The target was dipicolinate synthase from Gammaproteobacteria, possibly just one domain of the protein.

Target sequence: MANPPTEELTILRWPEVSKRTGYKSKSHVEQLEKKGLFPPSVKIGSRAKGWVSVEITEWIQERIAESRGKMGDAA

Starting antibody Fv, with its heavy and light chains each numbered sequentially: VH: EVQLLESGGGLVQPGGSLRLSCAASGFTYIILRMMWVRQAPGKGLEWVSGIYAAVNYAVYADSVKGRFTISRDNSKNTLYLQMNSLRAEDTAVYYCAYKVYSLSSSRFDTIWGQGTMVTVSS VL: DIQMTQSPSTLSASVGDRVTITCRASQSVGISLAWYQQKPGKAPKLLIYKASTLQSGVPSRFSGSGSGTEFTLTISSLQPDDFATYYCQQDRFPSTFGQGTKVEIK

All structures and changes in binding described here were predicted by computation, and none was measured.

The first round made two substitutions in CDR-H2, heavy Y52->W and Y57->P, and came out behind the starting design in the prediction. W52 kept the tyrosine's contacts with target V54 and E58 and added a hydrogen bond to E58. P57, however, only grazed the target where Y57 had covered L9 and V54, and backbone hydrogen bonds to target E7 and N3 disappeared. Proline was the likelier culprit, though neither change was tested alone.

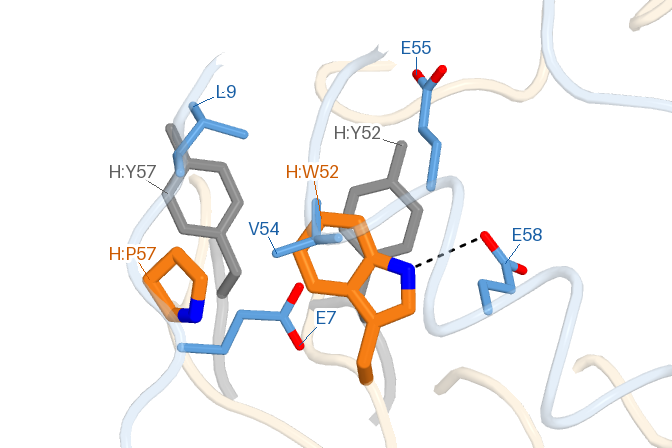
Heavy Y52->W and Y57->P near target L9, V54 and E58, with old side chains in gray, new ones in orange and target residues in blue. Each close-up shows one of several predicted models, with close polar atoms joined by dashes; the discussion ignores those that don't recur across predictions.

Heavy L32->P with heavy S106->N was predicted to bind far worse. L32, in CDR-H1, had rested against target E62, while S106, in CDR-H3, had only brushed G69. The variant could not be placed reliably on the target. Proline restricts the backbone and may have distorted CDR-H1, but the two effects could not be separated.

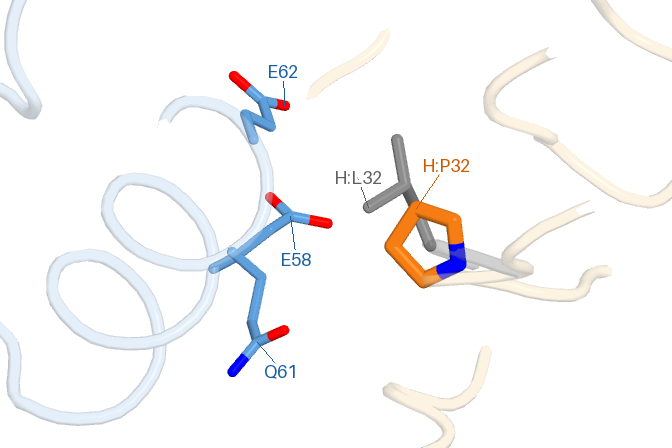
Heavy L32->P, overlaid on the parent's pose, near target E58, Q61 and E62.

Heavy Y52->G, tried alone, was also predicted to bind worse. The ring had lain across target V54 and E58, and glycine made no lasting contact in its place. Heavy R33 stopped packing against E58 too. Although light F93 now reached V54, this patch appeared to need a substantial side chain at heavy 52.

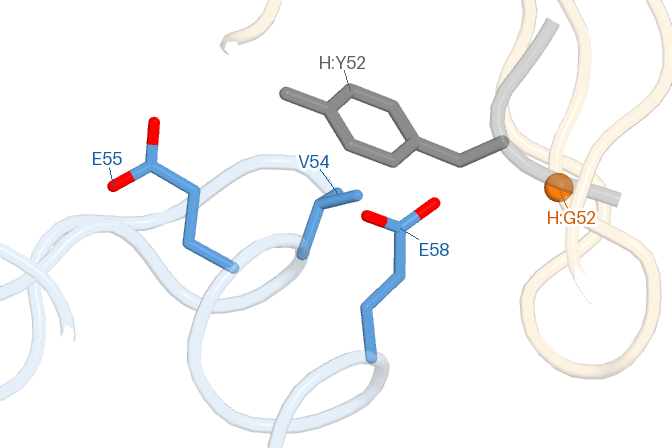
Heavy Y52->G beside target V54, E55 and E58.

The next round, heavy Y57->F, left the prediction about level. Phenylalanine covered target L9 and V54 just as tyrosine had. Both target side chains are nonpolar, so the ring probably did the useful work and the hydroxyl was dispensable.

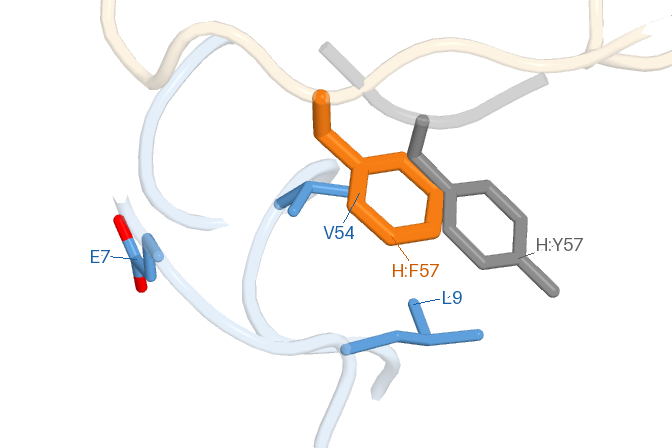
Heavy Y57->F beside target E7, L9 and V54.

Pairing heavy V55->T with heavy L103->F made no clear difference to predicted binding. Threonine, similar in shape to valine, still sat against target E7, V54 and T57, though the backbone hydrogen bond to E7 was lost, as were those from heavy R72 and N74 to target N3. In CDR-H3, F103 lay more fully against target R68 and G69 than leucine had. The changes may have offset each other, or both mattered little.

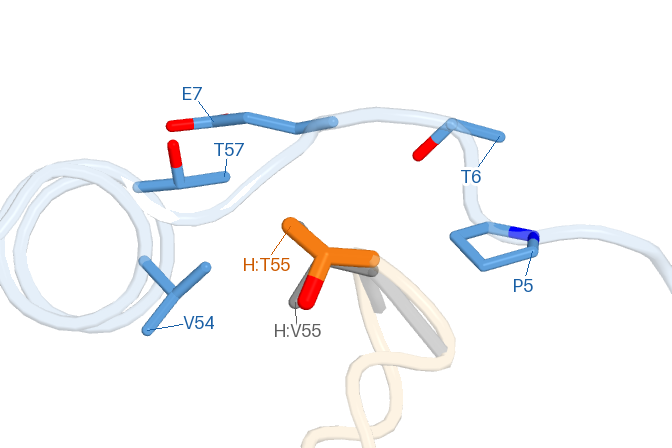
Heavy V55->T among target P5, T6, E7, V54 and T57.

With heavy Y101->N and light R92->L, the design fell far behind in the prediction. Y101, in CDR-H3, had covered target A65 and E66. R92, in CDR-L3, had leaned on target P40 and formed a salt bridge with E55. No dependable model of the new complex emerged. Losing a broad ring, a charge pair or both could have been responsible.

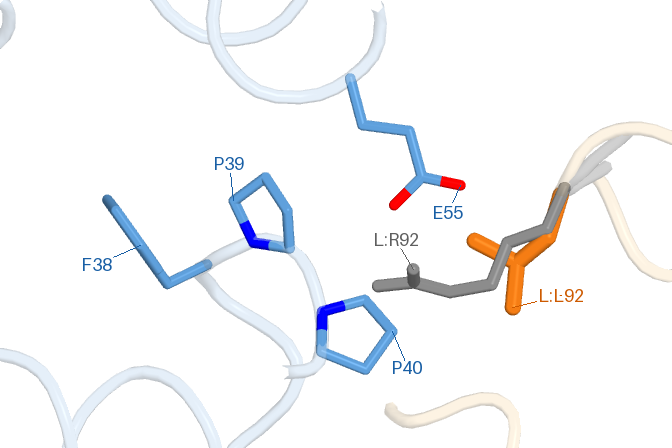
Light R92->L, overlaid on the parent's pose, near target F38, P39, P40 and E55.

Heavy L32->M together with heavy F108->Y came out ahead in the prediction and became the parent sequence. The flexible methionine kept leucine's contact with target E62 and also reached Q61. In CDR-H3, Y108 stayed against target E62 and E66, while its added hydroxyl allowed a hydrogen bond to E66. Heavy S106 also gained a hydrogen bond to the backbone of target G69. Both substitutions extended existing contacts, and the credit belonged to the pair.

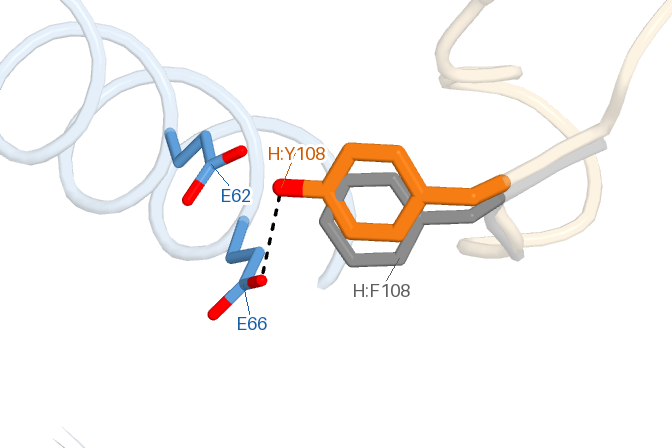
Heavy F108->Y beside target E62 and E66.

Against this new parent, heavy L103->T with light K50->Y was predicted to bind worse. T103 touched target G69 where leucine had touched R68. K50, in CDR-L2, had been close to the like charge of target R63, but had also formed a salt bridge with E66. Tyrosine removed both interactions and hydrogen-bonded to target E62. Any relief from repulsion was apparently outweighed by the pair's other effects.

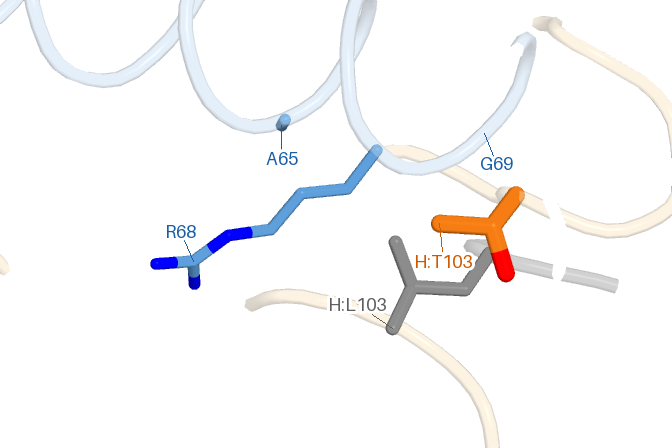
Heavy L103->T near target A65, R68 and G69.

A round combining heavy Y101->W and heavy S104->P likewise finished behind in the prediction. Tryptophan covered the same target residues as tyrosine, A65 and E66, and proline gave up only a marginal contact with target D73. Farther away, heavy framework residues N74 and S75 lost their hold on target N3 and M1. The larger ring or the stiffer loop may have altered the fit, but the local contacts did not settle which.

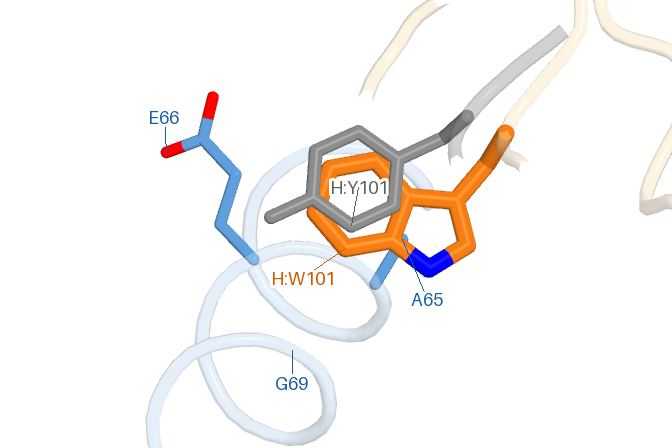
Heavy Y101->W beside target A65, E66 and G69.

Predicted binding was worse after heavy Y108->Q. Glutamine can form hydrogen bonds, yet it lost the one to target E66 and only skimmed E62, whereas tyrosine had pressed against both. Polarity alone thus seemed insufficient here. The ring probably supplied contact area and held the hydroxyl in position.

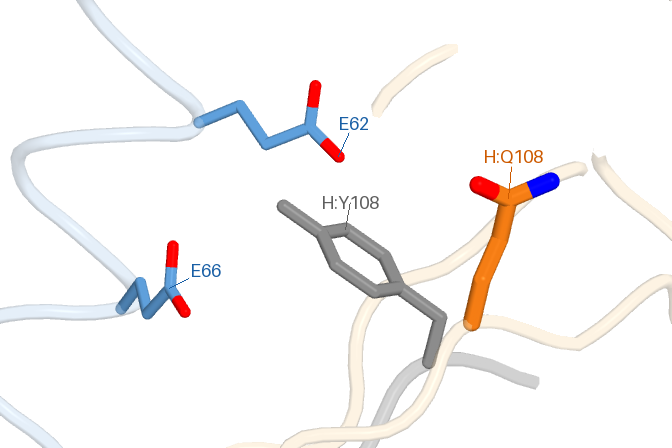
Heavy Y108->Q beside target E62 and E66.

Heavy Y101->R came out behind in the prediction as well. Arginine formed salt bridges with target E62 and E66, but it abandoned A65 and approached the positive charge of target R63. The binder shifted on the target, losing backbone hydrogen bonds to E7 and N3. New charge pairs evidently did not make up for the tyrosine's fit on this helix.

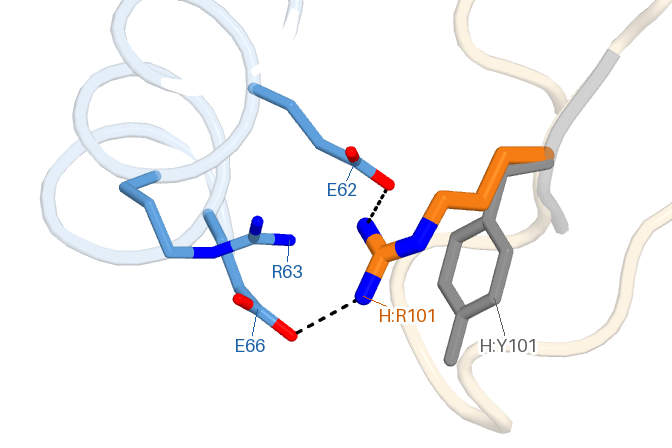
Heavy Y101->R near target E62, R63 and E66, with the parent overlaid on the new pose.

For heavy A53->Y in CDR-H2, the prediction was essentially unchanged. Alanine had only grazed target P4, and the much larger tyrosine merely grazed M1 and P4. Nearby, heavy V55 lost its backbone hydrogen bond to target E7 as heavy N56 gained one to P5. The extra bulk seemed to find little to rest against.

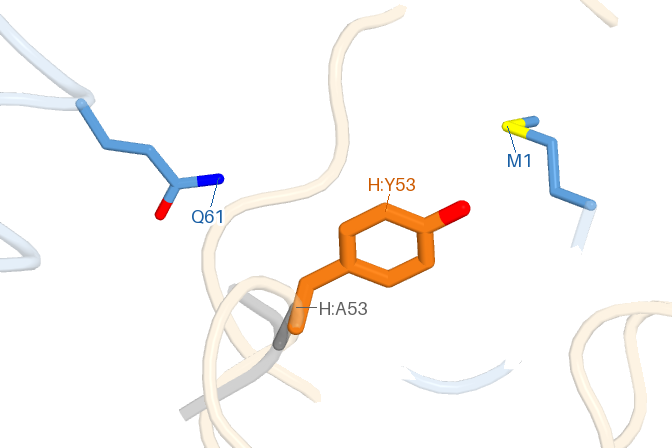
Heavy A53->Y near target M1 and Q61.

Heavy Y52->L was predicted to bind about as well as the parent sequence. Leucine preserved the contacts with target V54 and E58, and the loop again traded its backbone hydrogen bond to E7 for one to P5. Set beside the glycine result, this suggested that the position needed nonpolar bulk, which did not have to be aromatic.

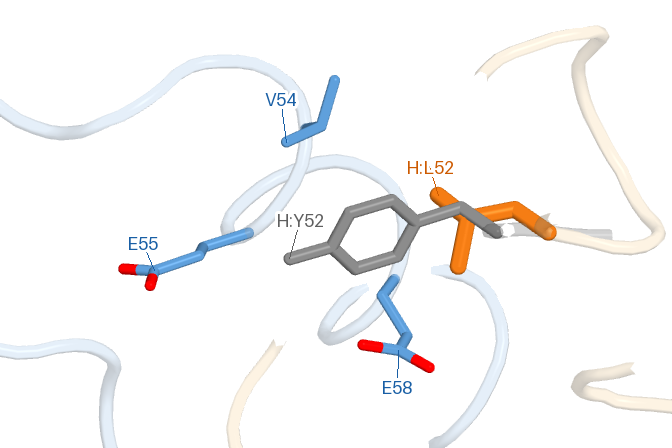
Heavy Y52->L beside target V54, E55 and E58.

Heavy Y52->F also drew level with the parent in the prediction. Its ring stayed against target V54 and E58, so the tyrosine hydroxyl appeared unnecessary. A salt bridge between heavy K99 and target E62 vanished without an evident net cost, a reminder that individual modelled contacts can be poor guides to the outcome.

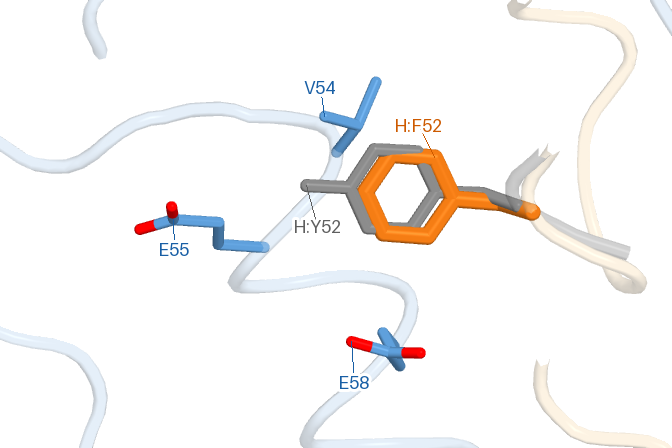
Heavy Y52->F beside target V54, E55 and E58.

Heavy L103->T, this time alone, had no clear effect on predicted binding. Threonine gave up the contact with target R68 and only brushed A65, G69 and K70, while heavy S106 lost hydrogen bonds to target G69 and D73. This edge of the interface seemed tolerant. The earlier setback with T103 therefore pointed to light K50->Y, either by itself or in that combination.

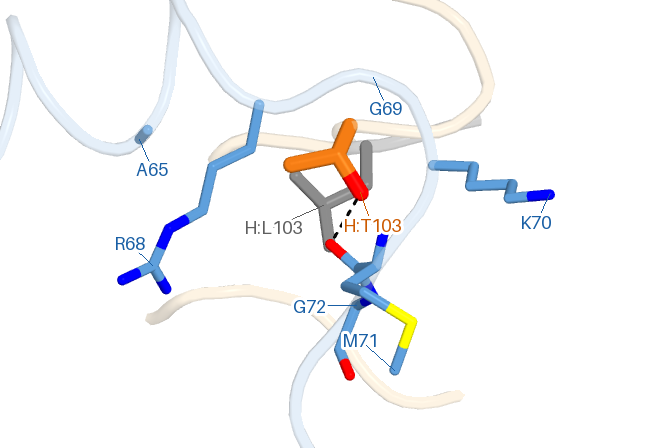
Heavy L103->T near target A65, R68, G69 and K70.

Heavy V55->A was predicted to bind far better and became the parent sequence. Alanine retained valine's contacts with target E7, V54 and T57, including the backbone hydrogen bond to E7. Its neighbor, heavy N56, gained packing against target T6 and hydrogen bonds involving its own backbone and that of target P4. Removing the branched side chain, a shape threonine shared, may have let CDR-H2 settle more comfortably against the target's N-terminal segment. The gain came despite losing the light K50 salt bridge to target E66.

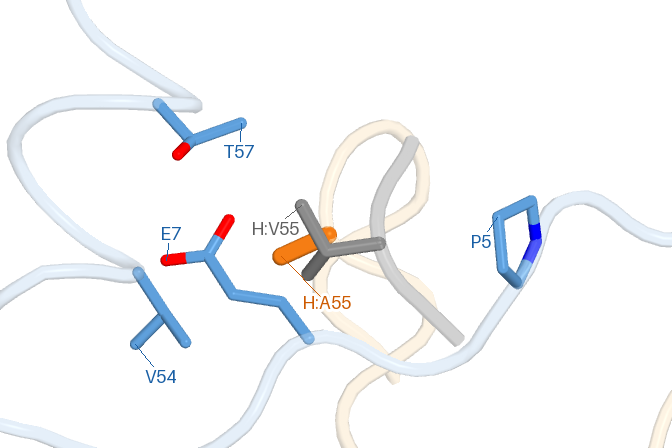
Heavy V55->A among target P5, E7, V54 and T57.

Next door, heavy A54->D put the design far behind its new parent in the prediction. Alanine had sat against target Q61, and with aspartate no binding arrangement could be trusted. A larger, charged group may have been hard to accommodate there, especially on a helix that also carries the acidic E58 and E62.

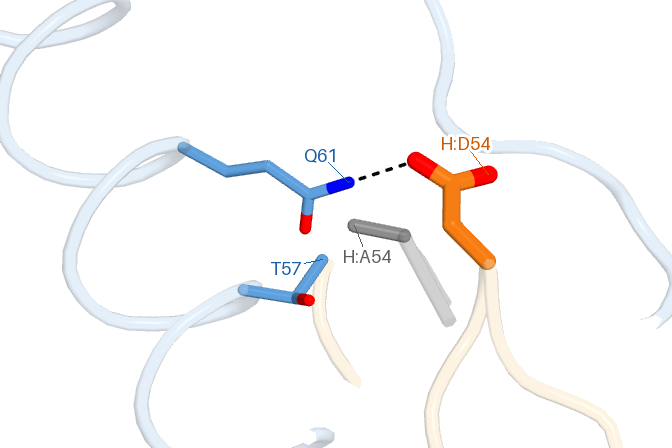
Heavy A54->D beside target T57 and Q61.

Heavy N56->Y was predicted to bind worse. Tyrosine still touched target P4 and T6, kept the backbone hydrogen bond to T6, and added packing and a hydrogen bond with N3. It lost asparagine's side-chain hydrogen bonds to T6 and the P4 backbone, however, and heavy R72 lost contact with P4. The compact amide seemed better matched to this stretch than a large ring.

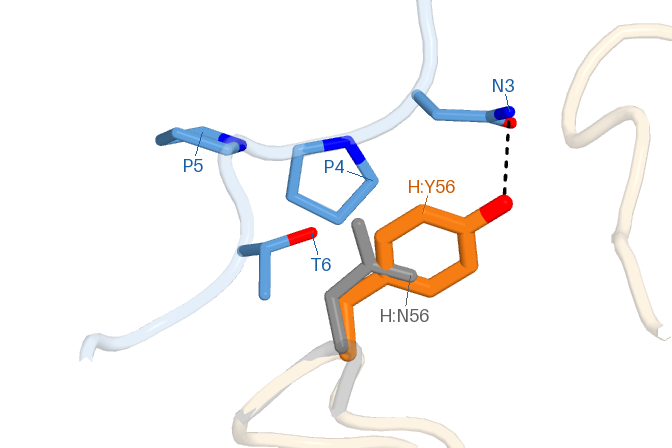
Heavy N56->Y among target N3, P4, P5 and T6.

The best design overall carried heavy L32->M, F108->Y and V55->A, with the light chain unchanged. It was predicted to bind far better than the start, and its interface was modelled with confidence.

Final sequence: VH: EVQLLESGGGLVQPGGSLRLSCAASGFTYIIMRMMWVRQAPGKGLEWVSGIYAAANYAVYADSVKGRFTISRDNSKNTLYLQMNSLRAEDTAVYYCAYKVYSLSSSRYDTIWGQGTMVTVSS VL: DIQMTQSPSTLSASVGDRVTITCRASQSVGISLAWYQQKPGKAPKLLIYKASTLQSGVPSRFSGSGSGTEFTLTISSLQPDDFATYYCQQDRFPSTFGQGTKVEIK

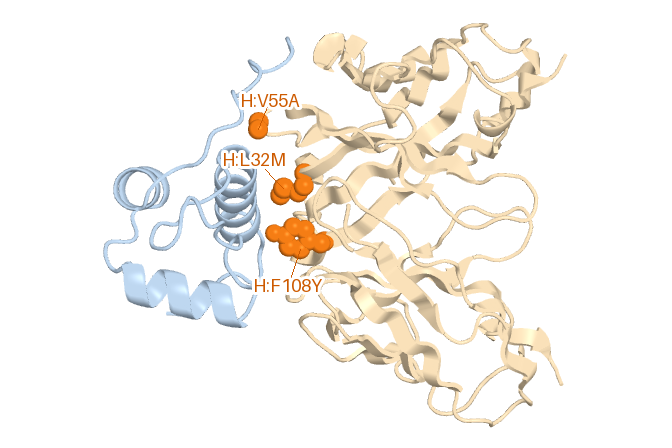
The whole final complex, with the target in pale blue, the binder in pale orange and side chains that differ from the start as orange spheres.

Taken together, the predictions favored a mainly heavy-chain interface spanning the target's helix from V54 to R68 and its N-terminal segment. In CDR-H2, they favored nonpolar bulk (Y, F or L) at heavy 52 over target V54 and E58, and a ring (Y or F) at heavy 57 over L9 and V54. Between these, small residues did best: alanine at heavy 54 and 55, and asparagine at 56 for hydrogen bonds to target P4 and T6. Farther along the helix, the preferred set was heavy M32 against Q61 and E62, Y101 over A65 and E66, and Y108 over E62 and E66. Heavy R33 and light R92 retained salt bridges to target E58 and E55, although neither was tested alone. Heavy 53 and 103 tolerated the changes tried without benefit.

The predictions argued against glycine at heavy 52, aspartate at 54 and tyrosine at 56, and against exchanging the rings at 101 and 108 for flexible charged or polar side chains. Light K50->Y and the prolines in the heavy loops also warranted caution, though each was tried only alongside another substitution.